# Antibody variants against avidin

The target was avidin from Marinifilaceae.

Target sequence: MKINLNGKWRNQYNSEMDLAVTENRVSGTFQTAIGQPRFEEKFEIIGKINANVIVFMVDFEKYGSLASWTGRFEIDEIGPVIHTMWHLSQSEGGEEEQLAKAILTGVGTFRKP

Starting antibody Fv, numbered sequentially along each chain: VH: QVQLQESGPGLVKPSETLSLTCTVSGFPVNGYIRHWVRQAPGKGLEWLGVINPYMVTAYNTPFTSRLTISVDTSKNQFSLKLSSVTAADTAVYYCARDDNKPLDHWGQGTLVTVSS VL: EIVLTQSPDFQSVTPKEKVTITCRASQSVDDYLHWYQQKPDQSPKLLIKHATTLASGIPSRFSGSGSGTDFTLTINSLEAEDAATYYCQQSYNDTWTFGQGTKLEIK

Here is the predicted structure of the unmutated complex.
């Protein structure tokens, strides 16, 4: 069964993305959980799919970071899900450079709202 | 067993930078949204700012020029820096975890006194 | 900027009475309004989330109601350990702001 990736997905942090998939290209917008439930600040998504796997990235612009998600999508007992691991690089490093500003990583599980 | 614990100097001189660290256990620091809140002696709660796993921040308006919140995932910690402090910054400082907007777990708080 | 105004600032109450504390938001926050209890020399403790939902481990004598701009925290049959300061807090925007607090004392 094919999963329709278009539309809204929400992760465990309540961040939300609105995906648009054309052929194998992924576009859309990403919104973080910071802010009101009707998110005002949106960041552009670009990415690709191949069969049941997906990669996409977000430039968080004025916050000085880029993040990428690598994952797969499937249908489980609850419904459609995208399982990802993400990596984030922060450009800020001047006066406050520390090991804590190295590349960060985490997991992200996206489900339809 | 989610736990948050504040640490840092209890006394800071005026005009210097207040620096605090929150050490978390029972959850990965990079997996949740984290807040700093303070309470001046005898006063109410004052939200300072927030940082999410993607390093997107929001700061309460009076603090936007003085406040920095950062994360150290290797130590499971997040930190607060407040520059150019005055006596008005004397308060108990709390770190807290966000659970879909409400602050469901709080540290025990640490008093920071700004005095000559 | 969303301002939360609590009423009353202070209330002295008798055990077993019903206590009502109100919180008015300067603009709609939908149901993104939460209530906290803070006992002397302790950290705040979440009581009610999303206006009406009781937080884990909180006694059923506590309840919350309202949406939009007008919210109420109710304590049915007040107990001695409920002497504390109560705060409402909104999380609607990218700001998390608190009301000024309501102090309850046992008479």
């Amino acid at each position: 069964m094919k999963i329709n990736l278009n539309g809204k997905w929400r992760n465990q942090y309540n961040s939300e993305m609105d995906l648009a998939v054309t052929e194998n290209r992924v576009s859309g917008t990403f919104q973080t959980a910071i802010g009101q439930p009707r998110f005002e600040e949106k960041f552009e998504i670009i990415g690709k799919i191949n069969a049941n796997v997906i990669v996409f990235m977000v430039d968080f612009e004025k916050y000085g970071s880029l993040a990428s998600w690598t994952g797969r999508f499937e249908i489980d007992e609850i419904g459609p899900v995208i399982h990802t691991m993400w990596h984030l690089s922060q450009s800020e490093g001047g006066e406050e450079e520390q090991l804590a500003k190295a590349i960060l990583t985490g997991v992200g599980t996206f489900r339809k709202p | 067993q989610v736990q948050l614990q504040e640490s840092g100097p209890g006394l800071v001189k005026p005009s210097e930078t207040l620096s605090l660290t929150c050490t978390v256990s029972g959850f990965p620091v990079n997996g949740y949204i984290r807040h700093w809140v303070r309470q001046a002696p005898g006063k109410g709660l004052e939200w300072l700012g927030v940082i999410n796993p993607y390093m997107v921040t929001a700061y309460n308006t009076p603090f936007t020029s003085r406040l920095t919140i950062s994360v150290d995932t290797s130590k499971n910690q997040f930190s607060l820096k407040l520059s150019s402090v005055t006596a008005a910054d004397t308060a108990v400082y709390y770190c807290a975890r966000d659970d879909n907007k409400p602050l469901d777990h709080w540290g025990q708080g640490t008093l920071v006194t700004v005095s000559s | 900027e969303i301002v939360l105004t609590q009423s009353p600032d202070f209330q002295s109450v008798t055990p077993k009475e019903k206590v009502t504390i109100t919180c008015r938001a300067s603009q709609s926050v939908d149901d993104y309004l939460h209530w906290y209890q803070q006992k002397p020399d302790q950290s705040p403790k979440l009581l009610i989330k999303h206006a009406t939902t009781l937080a884990s481990g909180i006694p059923s004598r506590f309840s919350g109601s309202g949406s939009g701009t007008d919210f109420t925290l109710t304590i049915n049959s007040l107990e001695a350990e409920d002497a504390a300061t109560y705060y409402c807090q909104q999380s609607y925007n990218d700001t998390w702001t608190f009301g000024q607090g309501t102090k309850l004392e046992i008479k």

All structures and binding outcomes here were predicted by computation, and none was measured.

## Variant 1

Valine in place of heavy-chain Tyr54 was strongly disfavored by the calculation, and the starting design remained the reference. The tyrosine, in CDR-H2, had hydrogen-bonded to target Asn11 and nestled among Tyr13, Phe30, Phe60, Trp69, Trp86 and Leu88. Valine gave no reliable pose, probably because it is too small for this aromatic pocket.

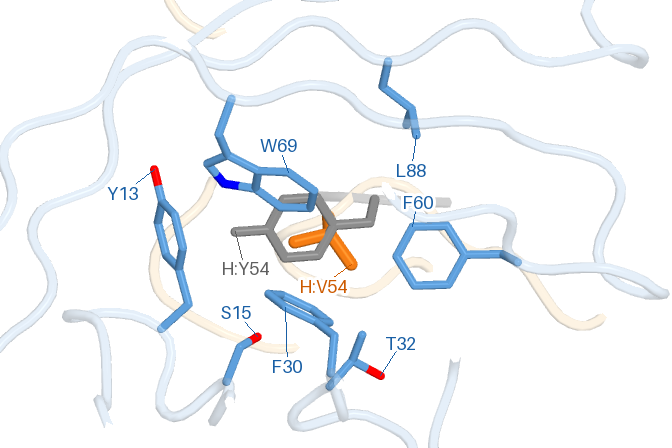
Valine (orange) in place of heavy-chain Tyr54 (gray), with target residues including Tyr13, Phe30 and Trp69 (blue). Each close-up shows one of several predicted models, with close polar atoms joined by dashes; the text goes by what most predictions agree on, which may be fewer bonds.

## Variant 2

With aspartate in place of heavy-chain Tyr54 and glycine in place of light-chain Asp30, the antibody was expected to be a much weaker binder. It could not be placed confidently. Asp30 had made no consistent contact, so putting a charge into the hydrophobic pocket was the likelier cause.

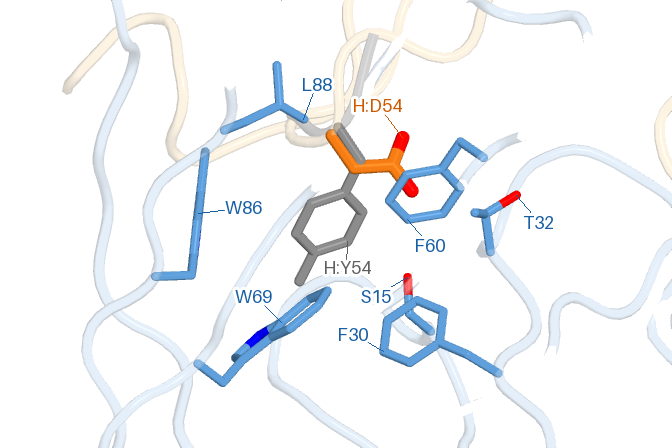
Aspartate in place of heavy-chain Tyr54, overlaid on the earlier pose with target Phe30, Trp69 and Trp86.

## Variant 3

Lysine in place of light-chain Asp94 was favored and became the reference. In CDR-L3, aspartate had rested against target Ile34, whereas lysine only grazed Gln36 and Phe39. Light-chain Tyr92 gained contact with target Arg38. A positive charge might suit the target's nearby Glu40 and Glu41, though this model showed no salt bridge.

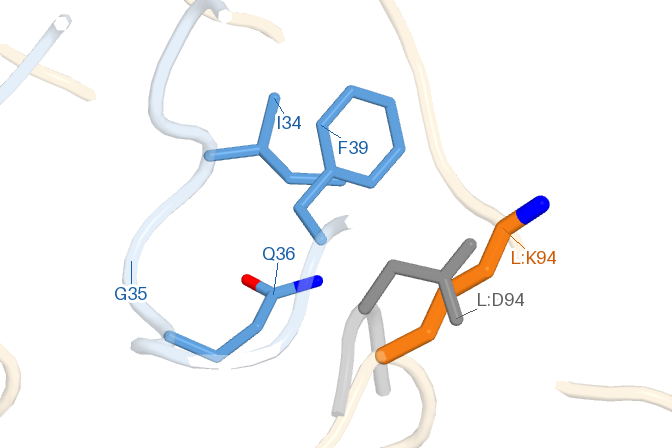
Lysine in place of light-chain Asp94, with target Ile34, Gln36 and Phe39.

## Variant 4

Isoleucine in place of heavy-chain Met55 was expected to give a much weaker binder. It kept methionine's contacts with target Gln90 and Leu104 and added Leu88, but the antibody shifted, moving heavy-chain Ile33 and Val50 from target Ile34 to Phe39. Branching close to the backbone may have fitted poorly here.

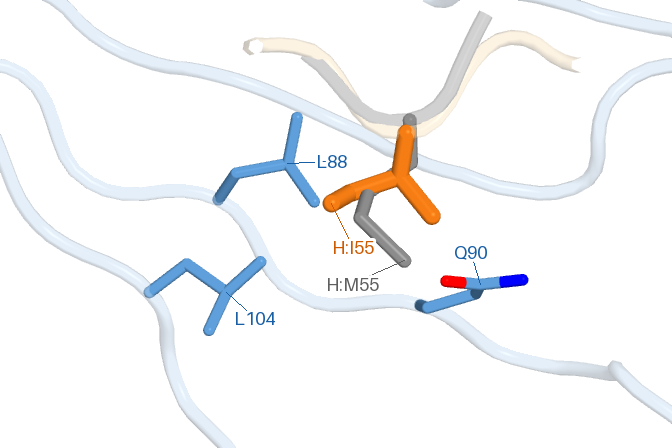
Isoleucine in place of heavy-chain Met55, with target Leu88, Gln90 and Leu104.

## Variant 5

The calculation strongly disfavored alanine in place of heavy-chain Tyr54. No dependable pose emerged, presumably because a methyl group could neither fill the pocket nor hydrogen-bond to target Asn11.

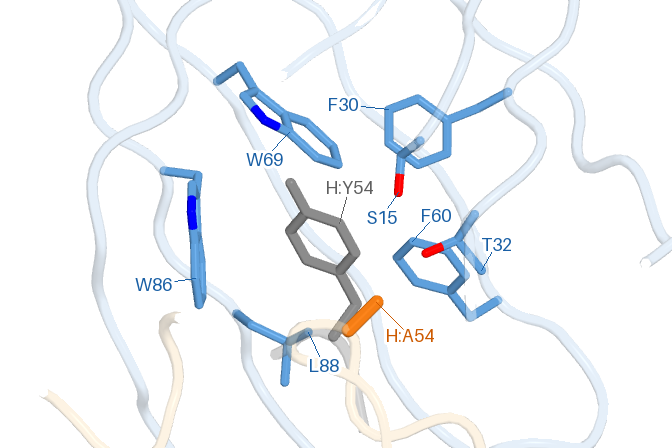
Alanine in place of heavy-chain Tyr54, overlaid on the earlier pose with target Phe30, Phe60 and Trp86.

## Variant 6

Asparagine in place of light-chain Tyr32, with aspartate in place of light-chain Lys94, was expected to make a weaker binder. Asparagine lost the CDR-L1 ring's packing against target Pro37, while aspartate lay against target Phe39. Undoing the favored lysine mutation probably contributed, so the cost of losing the ring remained unclear.

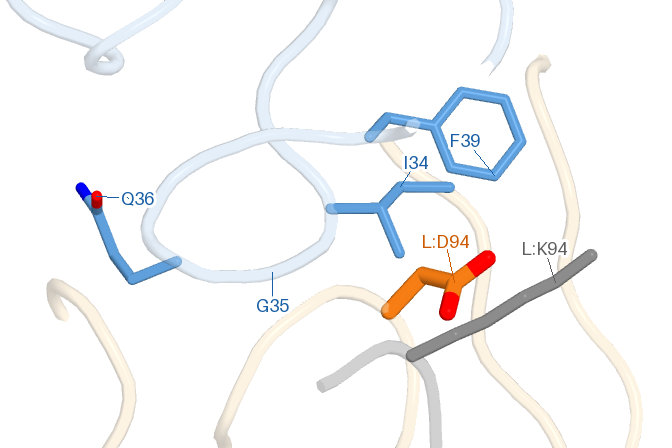
Aspartate in place of light-chain Lys94, with target Ile34, Gln36 and Phe39.

## Variant 7

Histidine in place of heavy-chain Tyr54 was disfavored. It still touched target Phe30, Phe60 and Leu88 and hydrogen-bonded to Thr32, but no longer reached Asn11, Tyr13, Trp69 or Trp86. The smaller, more polar ring seemed to be only a partial substitute.

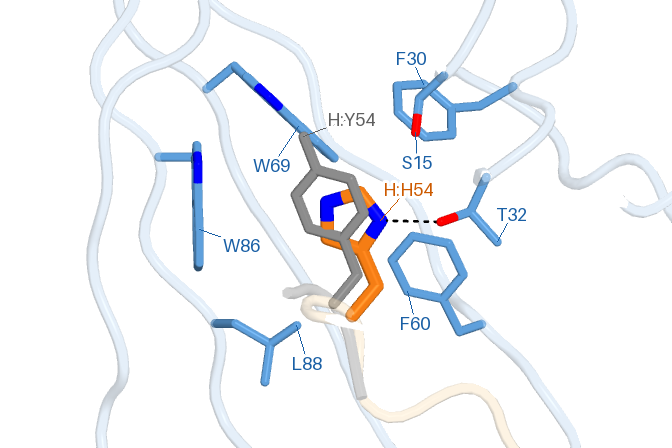
Histidine in place of heavy-chain Tyr54, with target Phe30, Thr32 and Phe60.

## Variant 8

A variant with phenylalanine in place of heavy-chain Tyr54 and threonine in place of light-chain Tyr32 was expected to be a far weaker binder. Its pose was uncertain. It lacked both the hydroxyl that had bonded to target Asn11 and the ring that had met target Pro37, and either loss could have mattered.

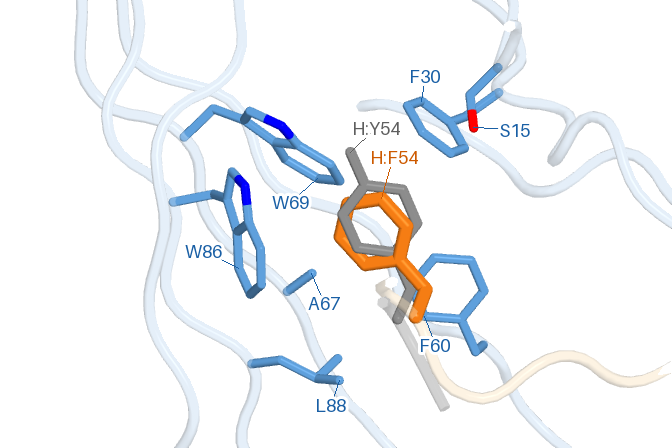
Phenylalanine in place of heavy-chain Tyr54, with target Phe30, Trp69 and Trp86.

## Variant 9

The calculation disfavored tyrosines in place of heavy-chain Val56 and Ala58. Valine had fitted among target Thr32, Ile34, Phe39, Phe60 and Tyr63, while alanine had just brushed Ile34. The antibody adopted another pose, with its Tyr56 on target Leu104 and its Tyr58 on target Glu96. The original arrangement may have lacked room for the rings.

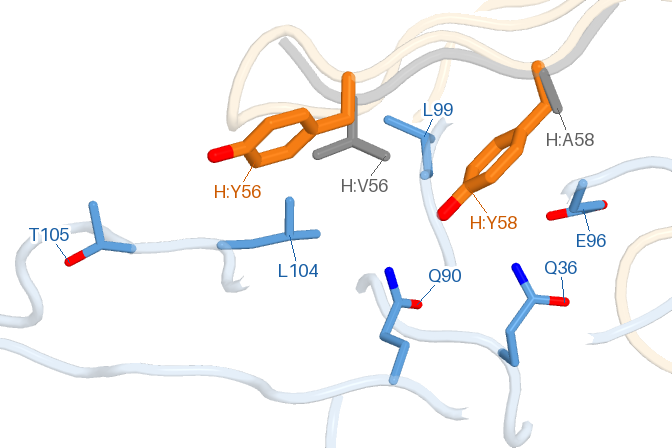
Tyrosines in place of heavy-chain Val56 and Ala58, with the old binder overlaid on the new pose beside target Glu96 and Leu104.

## Variant 10

Glutamate in place of heavy-chain Thr57, together with aspartate in place of light-chain Tyr32, was strongly disfavored. Glutamate pressed against target Tyr63, which threonine had only skimmed. Aspartate traded packing on target Pro37 for a hydrogen bond to Gln36. These contacts perhaps could not repay the lost ring and the cost of partly burying charges.

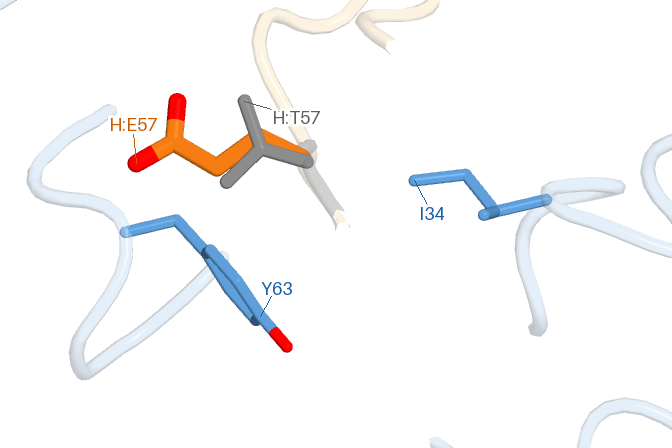
Glutamate in place of heavy-chain Thr57, with target Ile34 and Tyr63.

## Variant 11

With aspartate in place of heavy-chain Asn52 and leucine in place of heavy-chain Met55, the antibody was expected to be a much stronger binder, and it became the reference. Aspartate lay against target Thr32 and Ile34 but lost asparagine's hydrogen bonds to Thr32 and the Ala33 backbone. Leucine kept target Gln90 and Leu104 and added Leu88. Elsewhere, heavy-chain Lys101 gained a hydrogen bond to the target's Gln36 backbone.

Isoleucine had reached the same residues as leucine and fared badly, so any benefit from leucine probably lay in its shape. Neither mutation was tested alone.

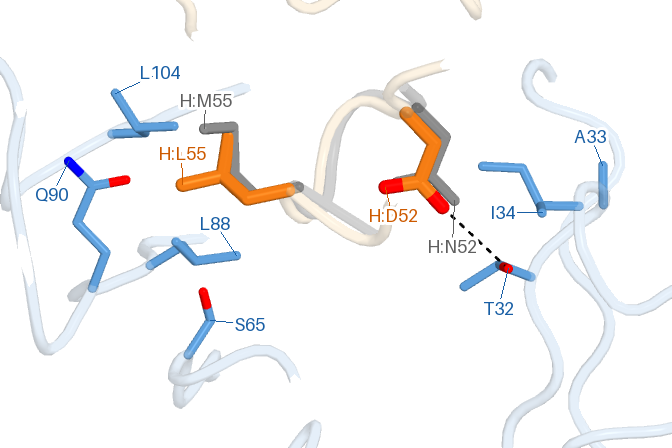
Aspartate and leucine in place of heavy-chain Asn52 and Met55, with target Thr32, Ile34, Leu88 and Leu104.

## Variant 12

Threonine in place of heavy-chain Gly31 and isoleucine in place of heavy-chain Tyr54 were strongly disfavored as a pair. In a changed pose, threonine made only glancing contacts around target Tyr13, much as glycine had. Isoleucine touched target Tyr13, Ile34 and Trp86 but missed Asn11 and most of the pocket, suggesting that hydrophobicity alone was insufficient.

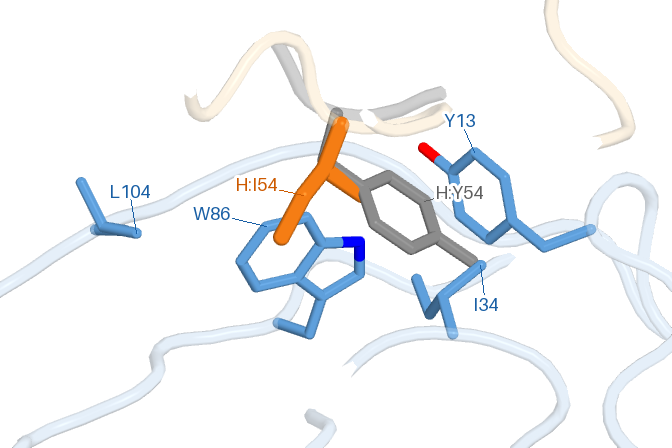
Isoleucine in place of heavy-chain Tyr54, with the old binder overlaid on the new pose beside target Tyr13, Ile34 and Trp86.

## Variant 13

The calculation favored aspartate in place of heavy-chain Gly31 with glutamine in place of light-chain Ala55, and both entered the reference. The CDR-H1 position still only brushed target Tyr13, and the CDR-L2 position made no lasting contact before or after. Heavy-chain Ile33 gained packing on target Ile34 and light-chain Tyr32 on target Gln36, but other contacts were lost. The contacts did not clearly explain the improvement.

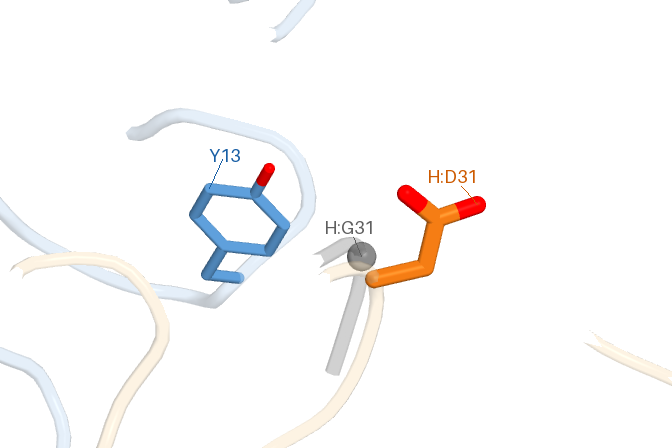
Aspartate in place of heavy-chain Gly31, with target Tyr13.

## Variant 14

A much weaker binder was expected from phenylalanine in place of heavy-chain Thr57. Threonine had lightly touched target Ile34 and Tyr63, whereas phenylalanine met Gln90 and Gln98 in a different pose. Its bulk may have been incompatible with the earlier seating of CDR-H2.

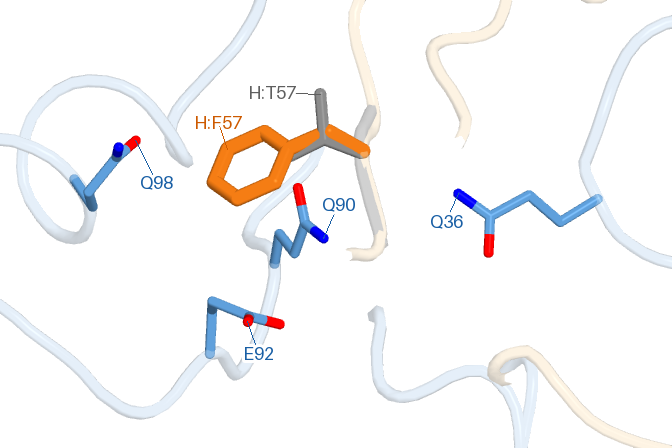
Phenylalanine in place of heavy-chain Thr57, with the old binder overlaid on the new pose beside target Gln90 and Gln98.

## Variant 15

Valine in place of heavy-chain Tyr54, combined with phenylalanine in place of light-chain Tyr92, was heavily disfavored. No trustworthy pose was found. Tyr92 had lain against target Pro37 and Arg38 and hydrogen-bonded to the latter, but valine alone had already been very damaging, so the effect of phenylalanine could not be judged.

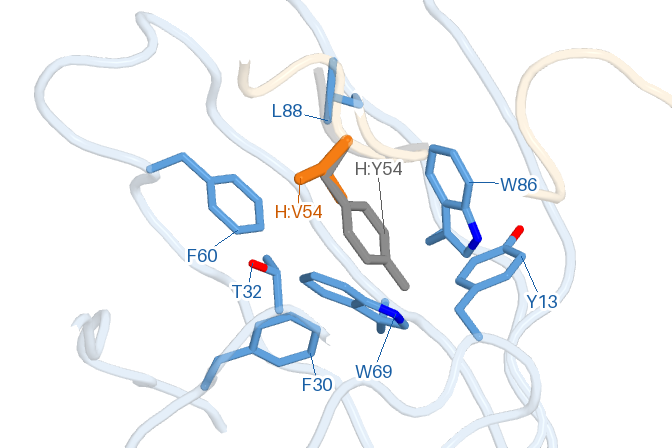
Valine in place of heavy-chain Tyr54, overlaid on the earlier pose with target Tyr13, Phe30 and Trp86.

## Variant 16

Phenylalanine in place of heavy-chain Pro53 and leucine in place of heavy-chain Lys101 were expected to yield a far weaker binder. Phenylalanine touched target Tyr13 as proline had, but heavy-chain Tyr54 lost that contact. In CDR-H3, leucine gave up lysine's packing and its hydrogen bonds to the backbone of target Ile34 and Gln36. Either disruption could have contributed.

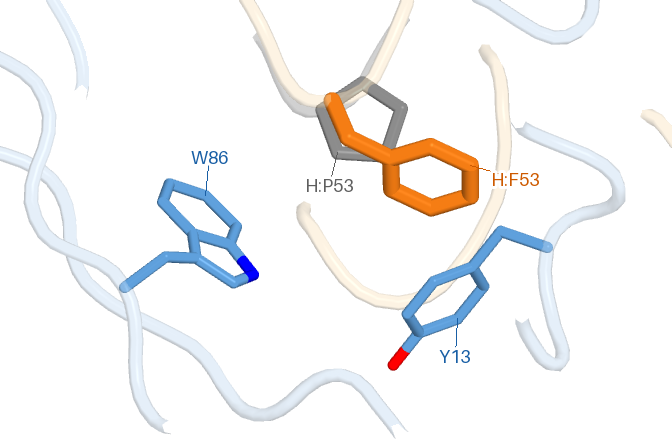
Phenylalanine in place of heavy-chain Pro53, with target Tyr13 and Trp86.

## Variant 17

Tyrosine in place of heavy-chain Lys101, with aspartate in place of light-chain Lys94, was disfavored. Tyrosine hydrogen-bonded to target Gln36 but lost lysine's hold on the target backbone. In the reference, Lys94 by now formed a salt bridge with target Glu41, hydrogen-bonded to Tyr63 and lay along Ile34 and Gly35. Aspartate merely grazed Ile34 and may have been repelled by Glu41.

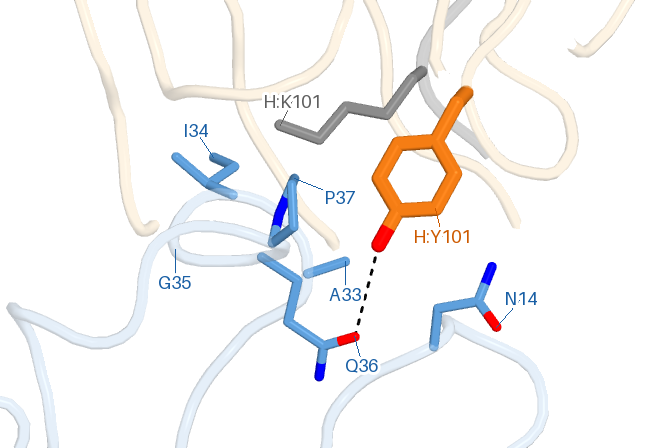
Tyrosine in place of heavy-chain Lys101, with target Ile34, Gly35 and Gln36.

## The final design and the target's preferences

Variant 13 was the best overall and was expected to be a much stronger binder than the start. It carried heavy-chain Asp31, Asp52 and Leu55, and light-chain Gln55 and Lys94.

Final sequence: VH: QVQLQESGPGLVKPSETLSLTCTVSGFPVNDYIRHWVRQAPGKGLEWLGVIDPYLVTAYNTPFTSRLTISVDTSKNQFSLKLSSVTAADTAVYYCARDDNKPLDHWGQGTLVTVSS VL: EIVLTQSPDFQSVTPKEKVTITCRASQSVDDYLHWYQQKPDQSPKLLIKHATTLQSGIPSRFSGSGSGTDFTLTINSLEAEDAATYYCQQSYNKTWTFGQGTKLEIK

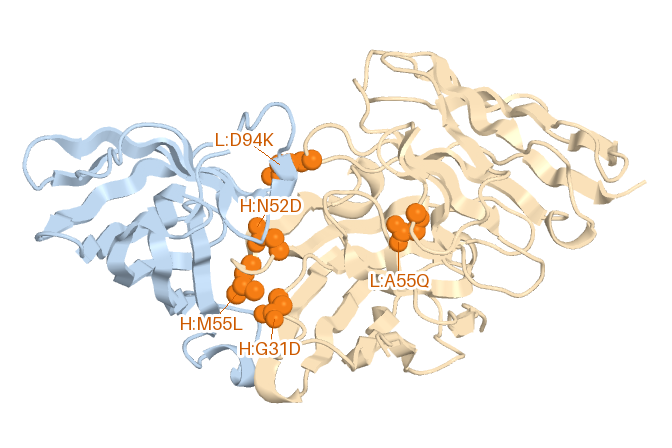
The whole final complex, with the target pale blue, the binder pale orange and side chains differing from the start as orange spheres.

Above all, the predictions favored tyrosine at heavy-chain position 54, filling the target's aromatic pocket and hydrogen-bonding to Asn11. Every variant that replaced it was disfavored, the histidine variant least severely. Around it, they favored compact heavy-chain Pro53, Val56 and Thr57, and the pairing of Asp52 with Leu55, whose hydrophobic side chain met target Leu88, Gln90 and Leu104.

The target's stretch from Ile34 to Glu41 formed the other main contact area. There the favored design used heavy-chain Lys101 to bond to the backbone, light-chain Lys94 to pair with Glu41, and the rings of light-chain Tyr32 and Tyr92 to cover Pro37. Of these positions, only light-chain 94 was varied alone, so the others were less firmly established.

The calculations argued against isoleucine at heavy-chain position 55, extra aromatic bulk in CDR-H2 and a negative charge at light-chain position 94.